# Fitting a nanobody to a Chitinophaga DUF3144 protein

How can a binder grip helices where charged side chains, many of them acidic, surround hydrophobic ones? It must cover the greasy surface while accommodating the charges. That is the problem posed by this DUF3144 domain-containing protein from Chitinophaga.

Target sequence: MDETKYPRQYENPGNLLYDIKSLITELPLKFREIISHECAWSFATFYRKMRTSSNDKNTFSNLSNAEINMVFTVMDGIMDDFVREYEEYKTDTQKNILEMD

Starting nanobody: QVQLVESGGSLVQPGGSLRLSCAASGRTFSIYTIGWFRQAPGKEREFVAAISSNGRRTNYADSAKGRFTLSRDNTKNTVYLQMNSLKPDDTAVYYCAASLEFGVDLGDSDINYWGQGTQVTVSS

This is the structural model for those sequences.
Amino acid sequence: MDETKYPRQYENPGNLLYDIKSLITELPLKFREIISHECAWSFATFYRKMRTSSNDKNTFSNLSNAEINMVFTVMDGIMDDFVREYEEYKTDTQKNILEMD
Amino acid sequence: QVQLVESGGSLVQPGGSLRLSCAASGRTFSIYTIGWFRQAPGKEREFVAAISSNGRRTNYADSAKGRFTLSRDNTKNTVYLQMNSLKPDDTAVYYCAASLEFGVDLGDSDINYWGQGTQVTVSS
Repeated sequence: MDETKYPRQYENPGNLLYDIKSLITELPLKFREIISHECAWSFATFYRKMRTSSNDKNTFSNLSNAEINMVFTVMDGIMDDFVREYEEYKTDTQKNILEMD
Repeated sequence: QVQLVESGGSLVQPGGSLRLSCAASGRTFSIYTIGWFRQAPGKEREFVAAISSNGRRTNYADSAKGRFTLSRDNTKNTVYLQMNSLKPDDTAVYYCAASLEFGVDLGDSDINYWGQGTQVTVSS
């Protein structure tokens, strides 16, 4: 059942606030990177599509329906990955605290 | 886009040590989880180790634990794999790999960019 006798993969907890901020800070850059790749956009195109246009009555942006669906698909994947990593970090941190006694 | 160049592979005796380097070109190296995979002749490529983007979390395959140490220097866009107590079974082409996954549990399908590989040969 519990097969793990392995050492924890995280180092000493170090700096909790730094580690959490580090995870959060990566989100905007990963979002831009993945969206640009999946939509075949340059970074310049990514930022251009973030700007509101007065001729865009479509309320959501200069995106096609397929691009809108891609944004949600990518964001869902990023958030699932983020939550998985955060939960593992939290579990390891809590276990280390209990073992410090 | 990120390009990865491995170096440091050579011939060593059993019990010896090597330090592999993976140098990345690209401005976003610091958001990638970096892994090392290896492939021996006639075998499938297998995971060796991975290090998180900020360098604070690592994962090692059972065959590497206690012998290999992974580190990264984001100011130099470089990851290092220190391999100690090398065995003939460690003979393989070692590949550096970059992933946009947050976690360090990497499979081949998680990899966005692969290096070309560096040969490590351990023989008496």

All structures and binding effects here are computed, not measured. Numbering runs sequentially along each chain, without an antibody scheme. Replacements are always in the binder, whose binding loops are CDR1, CDR2 and CDR3.

## Variant 1

Where do E101L, G107A and I111Y put binding relative to the starting design?

Result: Ahead, as predicted. In CDR3, Glu101 sits near the like charge of target Asp81, whereas Leu101 packs against it, probably relieving repulsion. Positions 107 and 111 make no steady contact, though they may contribute. All three replacements carry forward.

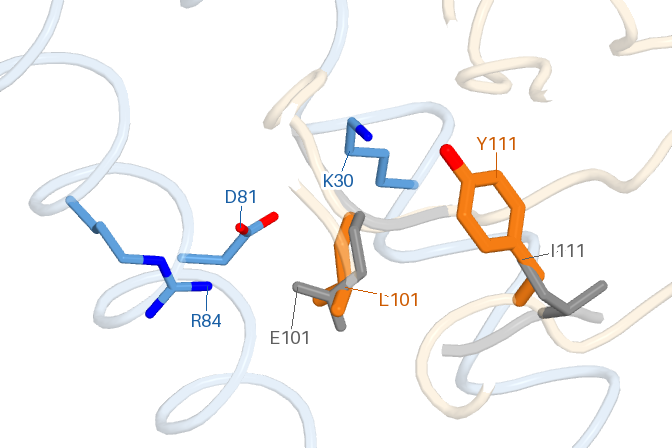
E101L and I111Y with target Lys30, Asp81 and Arg84 (old side chains gray, new orange, target blue). These views use one predicted model apiece and draw its polar contacts as dashes; a bond that most other predictions lack is treated as absent in the text.

## Variant 2

Up, down or flat: how do T28D and L101V affect binding?

Result: Down, in the model. In CDR1, Asp28 trades a hydrogen bond to target Glu33 for a salt bridge with Arg32, but sits near Glu33's negative charge. The shorter Val101 only grazes target Asp81. Either change could be responsible.

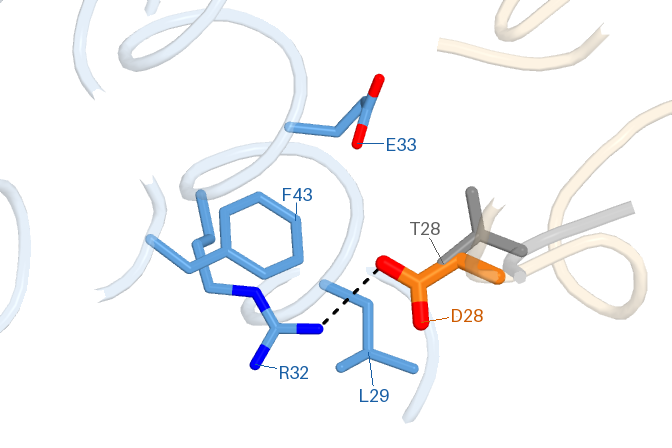
T28D with target Leu29, Arg32 and Glu33.

## Variant 3

Could F102I and Y113T tighten the hold?

Result: No, the predicted hold is far looser. The Phe102 ring in CDR3 lies among target Leu23, Leu27, Lys30 and Phe82. Of these, isoleucine keeps only Leu23, suggesting it underfills the site. Thr113 loses a faint contact with target His37.

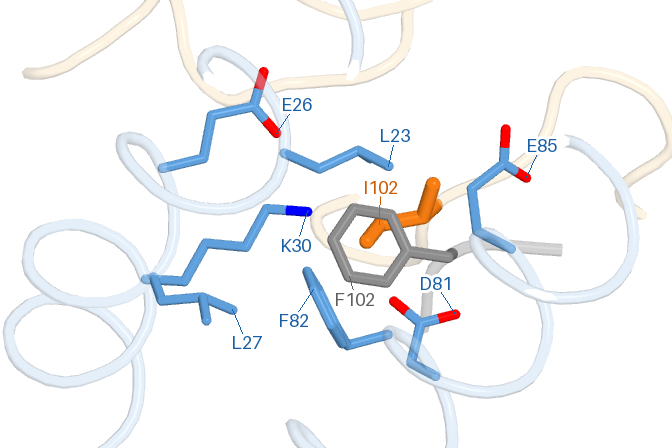
F102I with target Leu23, Leu27, Lys30 and Phe82.

## Variant 4

Where do L100H and L101W stand against the best design so far?

Result: Behind, by prediction. His100 keeps the backbone hydrogen bond to target Lys30 but stops packing on Glu33. Trp101 reaches target Ile34 and Ile78, yet CDR1 loses contacts with Glu26 and Lys30, perhaps offsetting that gain.

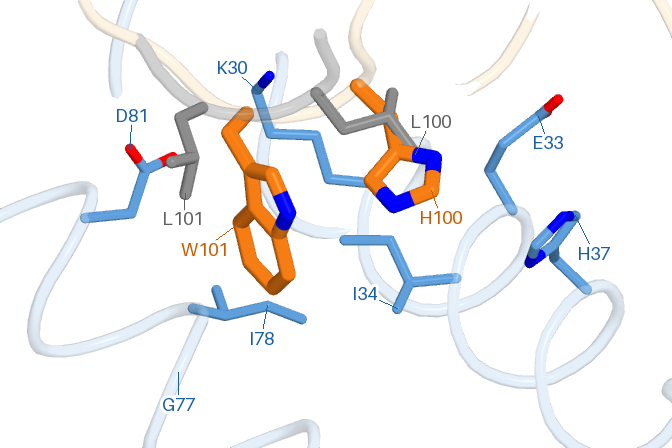
L100H and L101W with target Glu33, Ile34 and Ile78.

## Variant 5

Which way do T28S, I31F and L101N move binding?

Result: Down, as computed. Ser28 loses the hydrogen bond to target Glu33, and Phe31 packs on Glu33 instead of Glu26 and Lys30. Asn101 still meets target Asp81. The binder shifts, perhaps to accommodate the ring.

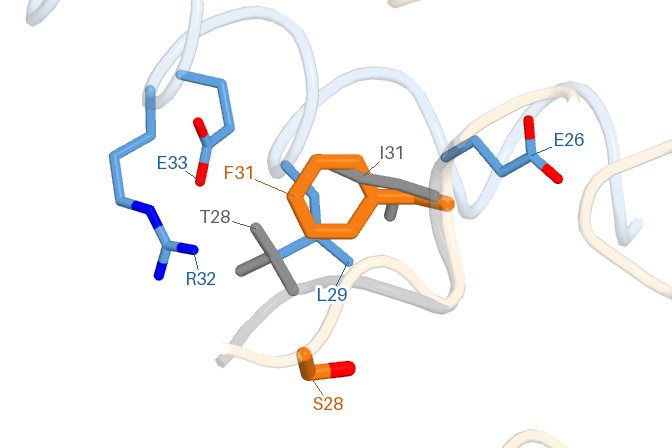
I31F and T28S with target Glu26, Leu29 and Glu33, the old binder overlaid on the new pose.

## Variant 6

Might S53M, L101M and F102W strengthen the grip?

Result: No, the modelled grip is far weaker. Methionine cannot reproduce Ser53's hydrogen bond to target Glu26, and tryptophan may crowd the Phe102 site. With no reliable binding pose, these explanations remain guesses.

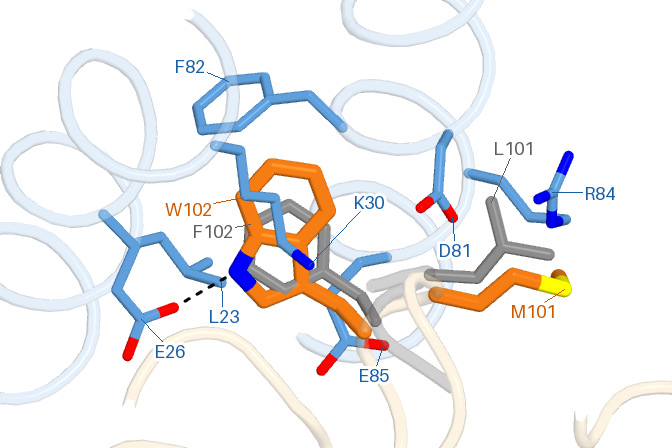
F102W and L101M with target Leu23, Asp81 and Phe82.

## Variant 7

How do L100P, L101S and F102W compare with the best design so far?

Result: They are predicted to trail it. Trp102 keeps most of phenylalanine's packing and hydrogen-bonds to target Glu26, so a larger ring can fit. Pro100 preserves leucine's contacts, but Ser101 only brushes target Asp81. That lost packing, or the accompanying shift in pose, may explain the decline.

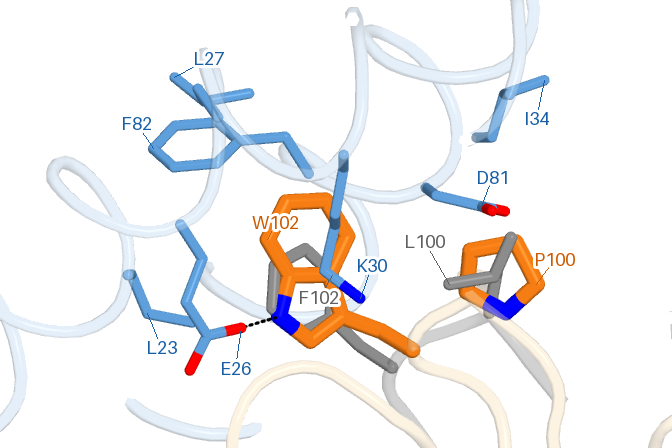
F102W and L100P with target Glu26, Ile34 and Phe82.

## Variant 8

Does binding rise, fall or stay flat with S53R, F102L and Y113R?

Result: It falls sharply in the prediction. Leu102 lacks the ring that covers target Leu27 and Phe82, and arginine may be too long for Ser53's place beside Glu26. No dependable pose emerges to separate these effects from that of Arg113.

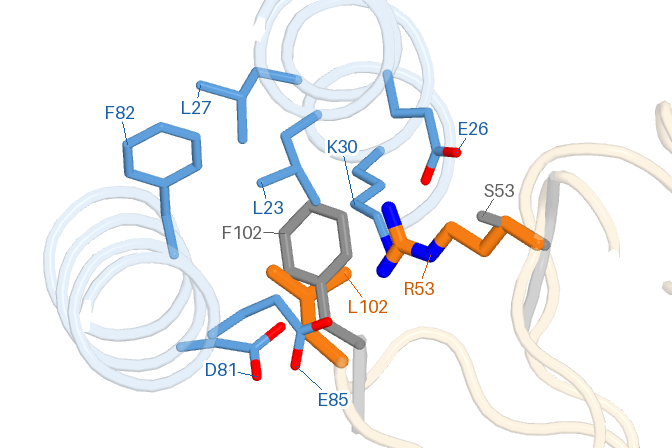
F102L and S53R with target Glu26, Leu27 and Phe82, the variant overlaid on the earlier pose.

## Variant 9

Could S52R, R56W and L106P give a firmer hold?

Result: Yes, the computed hold is firmer. In CDR2, Ser52 has no steady partner, whereas Arg52 forms salt bridges with target Glu26 and Glu85. As the pose shifts, Trp56 gives up arginine's salt bridge to target Asp19, packs on Tyr10, Leu23 and Tyr89, and hydrogen-bonds to Glu85. Charge pairing and aromatic packing plausibly both help. Pro106 makes no steady contact. All three carry forward.

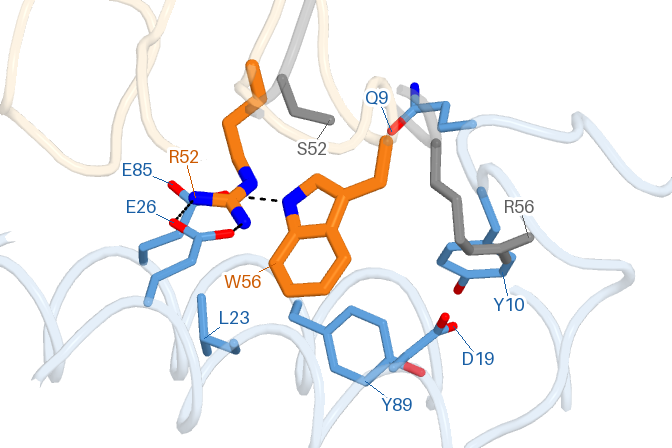
R56W and S52R with target Glu26, Glu85 and Tyr89.

## Variant 10

Where do R52N, N54H and F102T leave the binder?

Result: Behind the best design so far, in the model. Neutral Asn52 loses the salt bridges. Thr102 hydrogen-bonds to target Lys30 and Asp81 but abandons Leu23, Leu27 and Phe82. These losses apparently outweigh His54's new packing on target Tyr18 and Ser22.

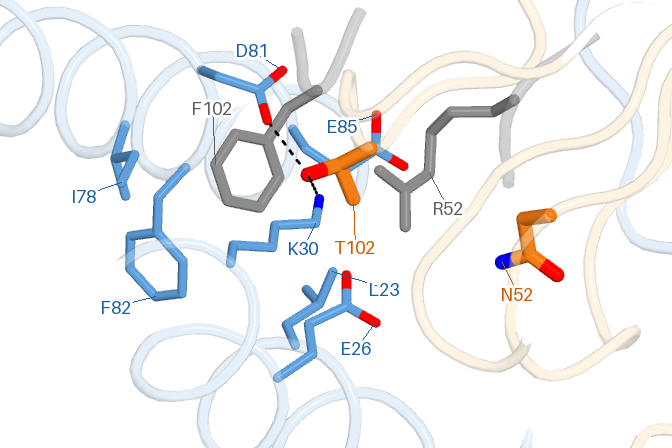
F102T and R52N with target Glu26, Phe82 and Glu85.

## Variant 11

Up, down or flat: what do T28D and S53A do?

Result: Up, by prediction, although Ala53 gives up the hydrogen bond to target Glu26. Asp28 again pairs with target Arg32. Unlike in variant 2, Thr28 has no hydrogen bond left to lose, Asp28 shows no close approach to Glu33's charge, and Leu101 stays, which may explain the different outcome. Both replacements carry forward.

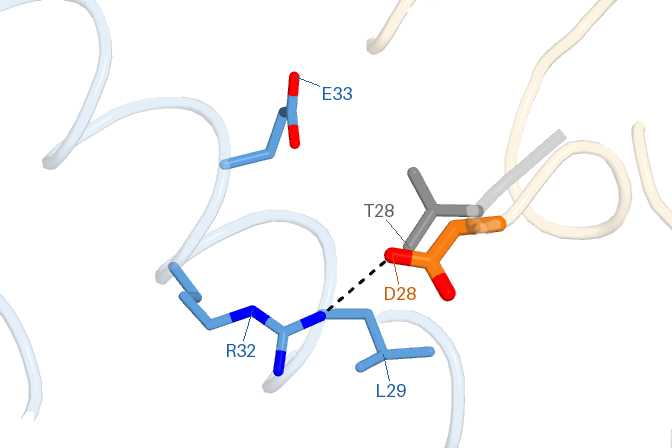
T28D with target Leu29, Arg32 and Glu33.

## Variant 12

Can D28Q and G55I tighten the grip?

Result: No, the predicted grip loosens. Gln28 trades the salt bridge for packing on target Leu29. Where Gly55 in CDR2 only skims the target, isoleucine packs on Asp19, Leu23 and Tyr89. However, the binder shifts and its Trp56 loses target Glu85, suggesting that the added bulk displaces a useful neighbor.

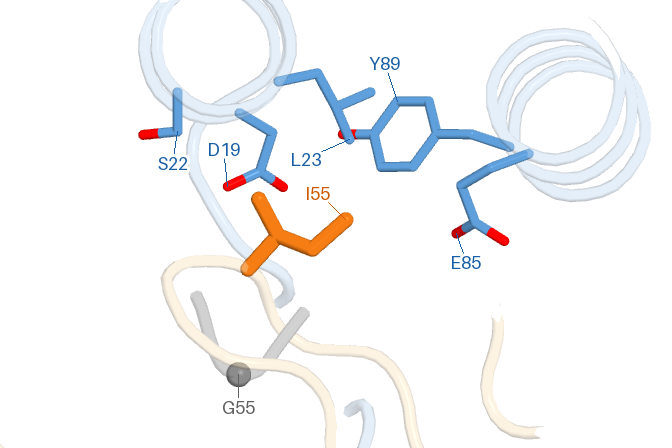
G55I with target Asp19, Leu23 and Tyr89, the old binder overlaid on the new pose.

## Variant 13

How do S30F, I31T and G55D stand against the best design so far?

Result: Far behind, as modelled. Thr31 offers less hydrophobic surface to target Leu29 and Lys30, Asp55 adds negative charge near an acidic face, and Phe30 enlarges a residue with no steady contact. Without a credible pose, the cause is unresolved.

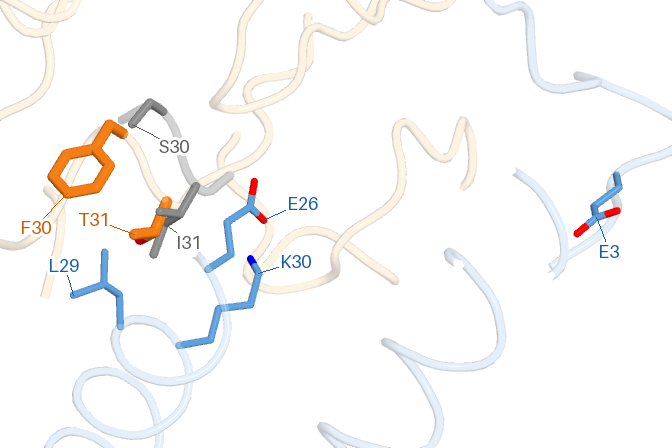
I31T and S30F with target Glu26, Leu29 and Lys30.

## Variant 14

Which way does binding go with Y32L, G55P and L101F?

Result: Steeply down, in the prediction. Leu32 cannot make tyrosine's hydrogen bond to target Glu33, and Phe101 loses the backbone bond to Lys30. Pro55 packs where Ile55 does, and again the pose shifts and Trp56 loses target Glu85. The repetition suggests that position 55 needs glycine's small size or flexibility.

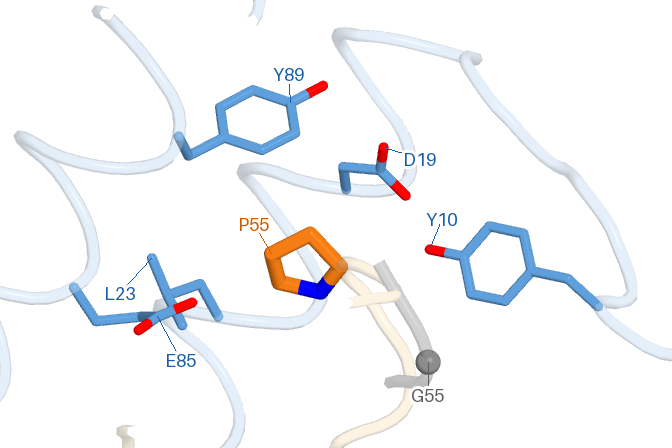
G55P with target Leu23, Glu85 and Tyr89, the old binder overlaid on the new pose.

## Variant 15

Could D28K, I31L and F102Q improve the hold?

Result: No, the expected hold is much looser, and the pose shifts. Lys28 cannot pair with the positive target Arg32, and Leu31 loses the backbone hydrogen bond to Lys30. Polar Gln102 leaves the hydrophobic site, only grazing target Asp81. Each could contribute.

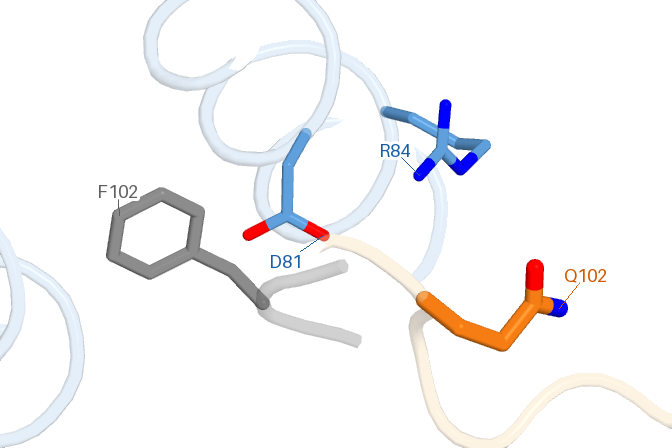
F102Q with target Asp81 and Arg84, the old binder overlaid on the new pose.

## Variant 16

Where do R27F, L101N and F102R place the binder?

Result: Far behind the best design so far, as computed. Phe27 replaces an arginine that packs on target Phe43, while Asn101 and Arg102 make CDR3 more polar. Burying a charge among target Leu23, Leu27 and Phe82 is probably costly, but no trustworthy pose confirms this.

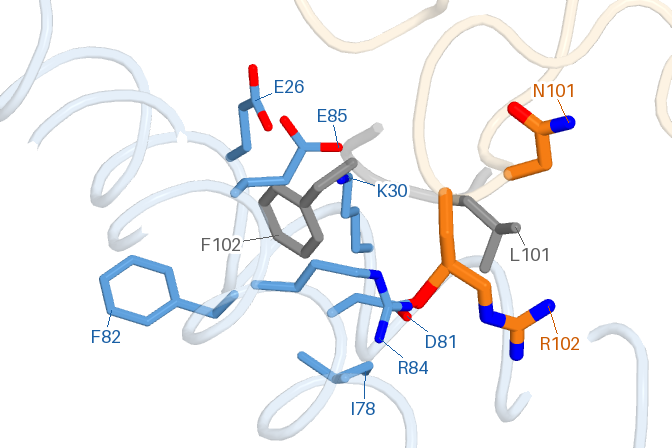
F102R and L101N with target Asp81, Phe82 and Glu85.

## What this target wants

The best design is variant 11, carrying T28D, S52R, S53A, R56W, E101L, L106P, G107A and I111Y. It is predicted to bind far better than the start, with moderate confidence in its interface.

Final sequence: QVQLVESGGSLVQPGGSLRLSCAASGRDFSIYTIGWFRQAPGKEREFVAAIRANGWRTNYADSAKGRFTLSRDNTKNTVYLQMNSLKPDDTAVYYCAASLLFGVDPADSDYNYWGQGTQVTVSS

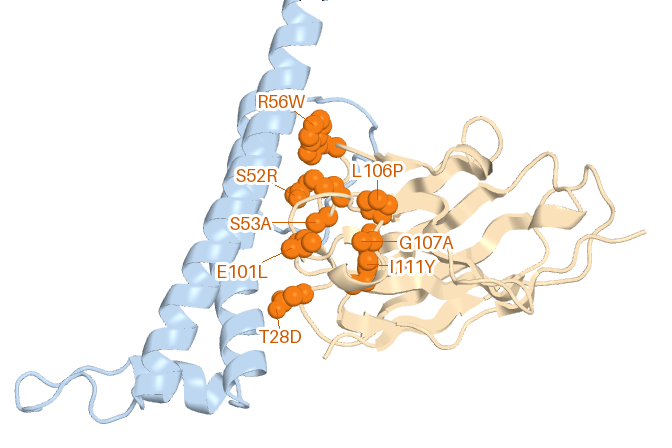
The final complex, with the target pale blue, the binder pale orange and changed side chains as orange spheres.

Because replacements come in groups, individual preferences are inferences. In CDR3, the predictions favor Phe102 against target Leu23, Leu27 and Phe82, with leucines at 100 and 101 hydrogen-bonding through their backbones to Lys30. In CDR2, they favor positive Arg52 and Arg57 facing target Glu26, Glu85 and Glu88, and aromatic Trp56 against Glu85 and Tyr89. In CDR1, they favor acidic Asp28 beside target Arg32, hydrophobic Ile31 on Leu29, and Tyr32 hydrogen-bonding to Glu33.

The predictions argue against an acid at binder position 101, anything larger than glycine at 55, and replacing Phe102, especially with a non-aromatic side chain.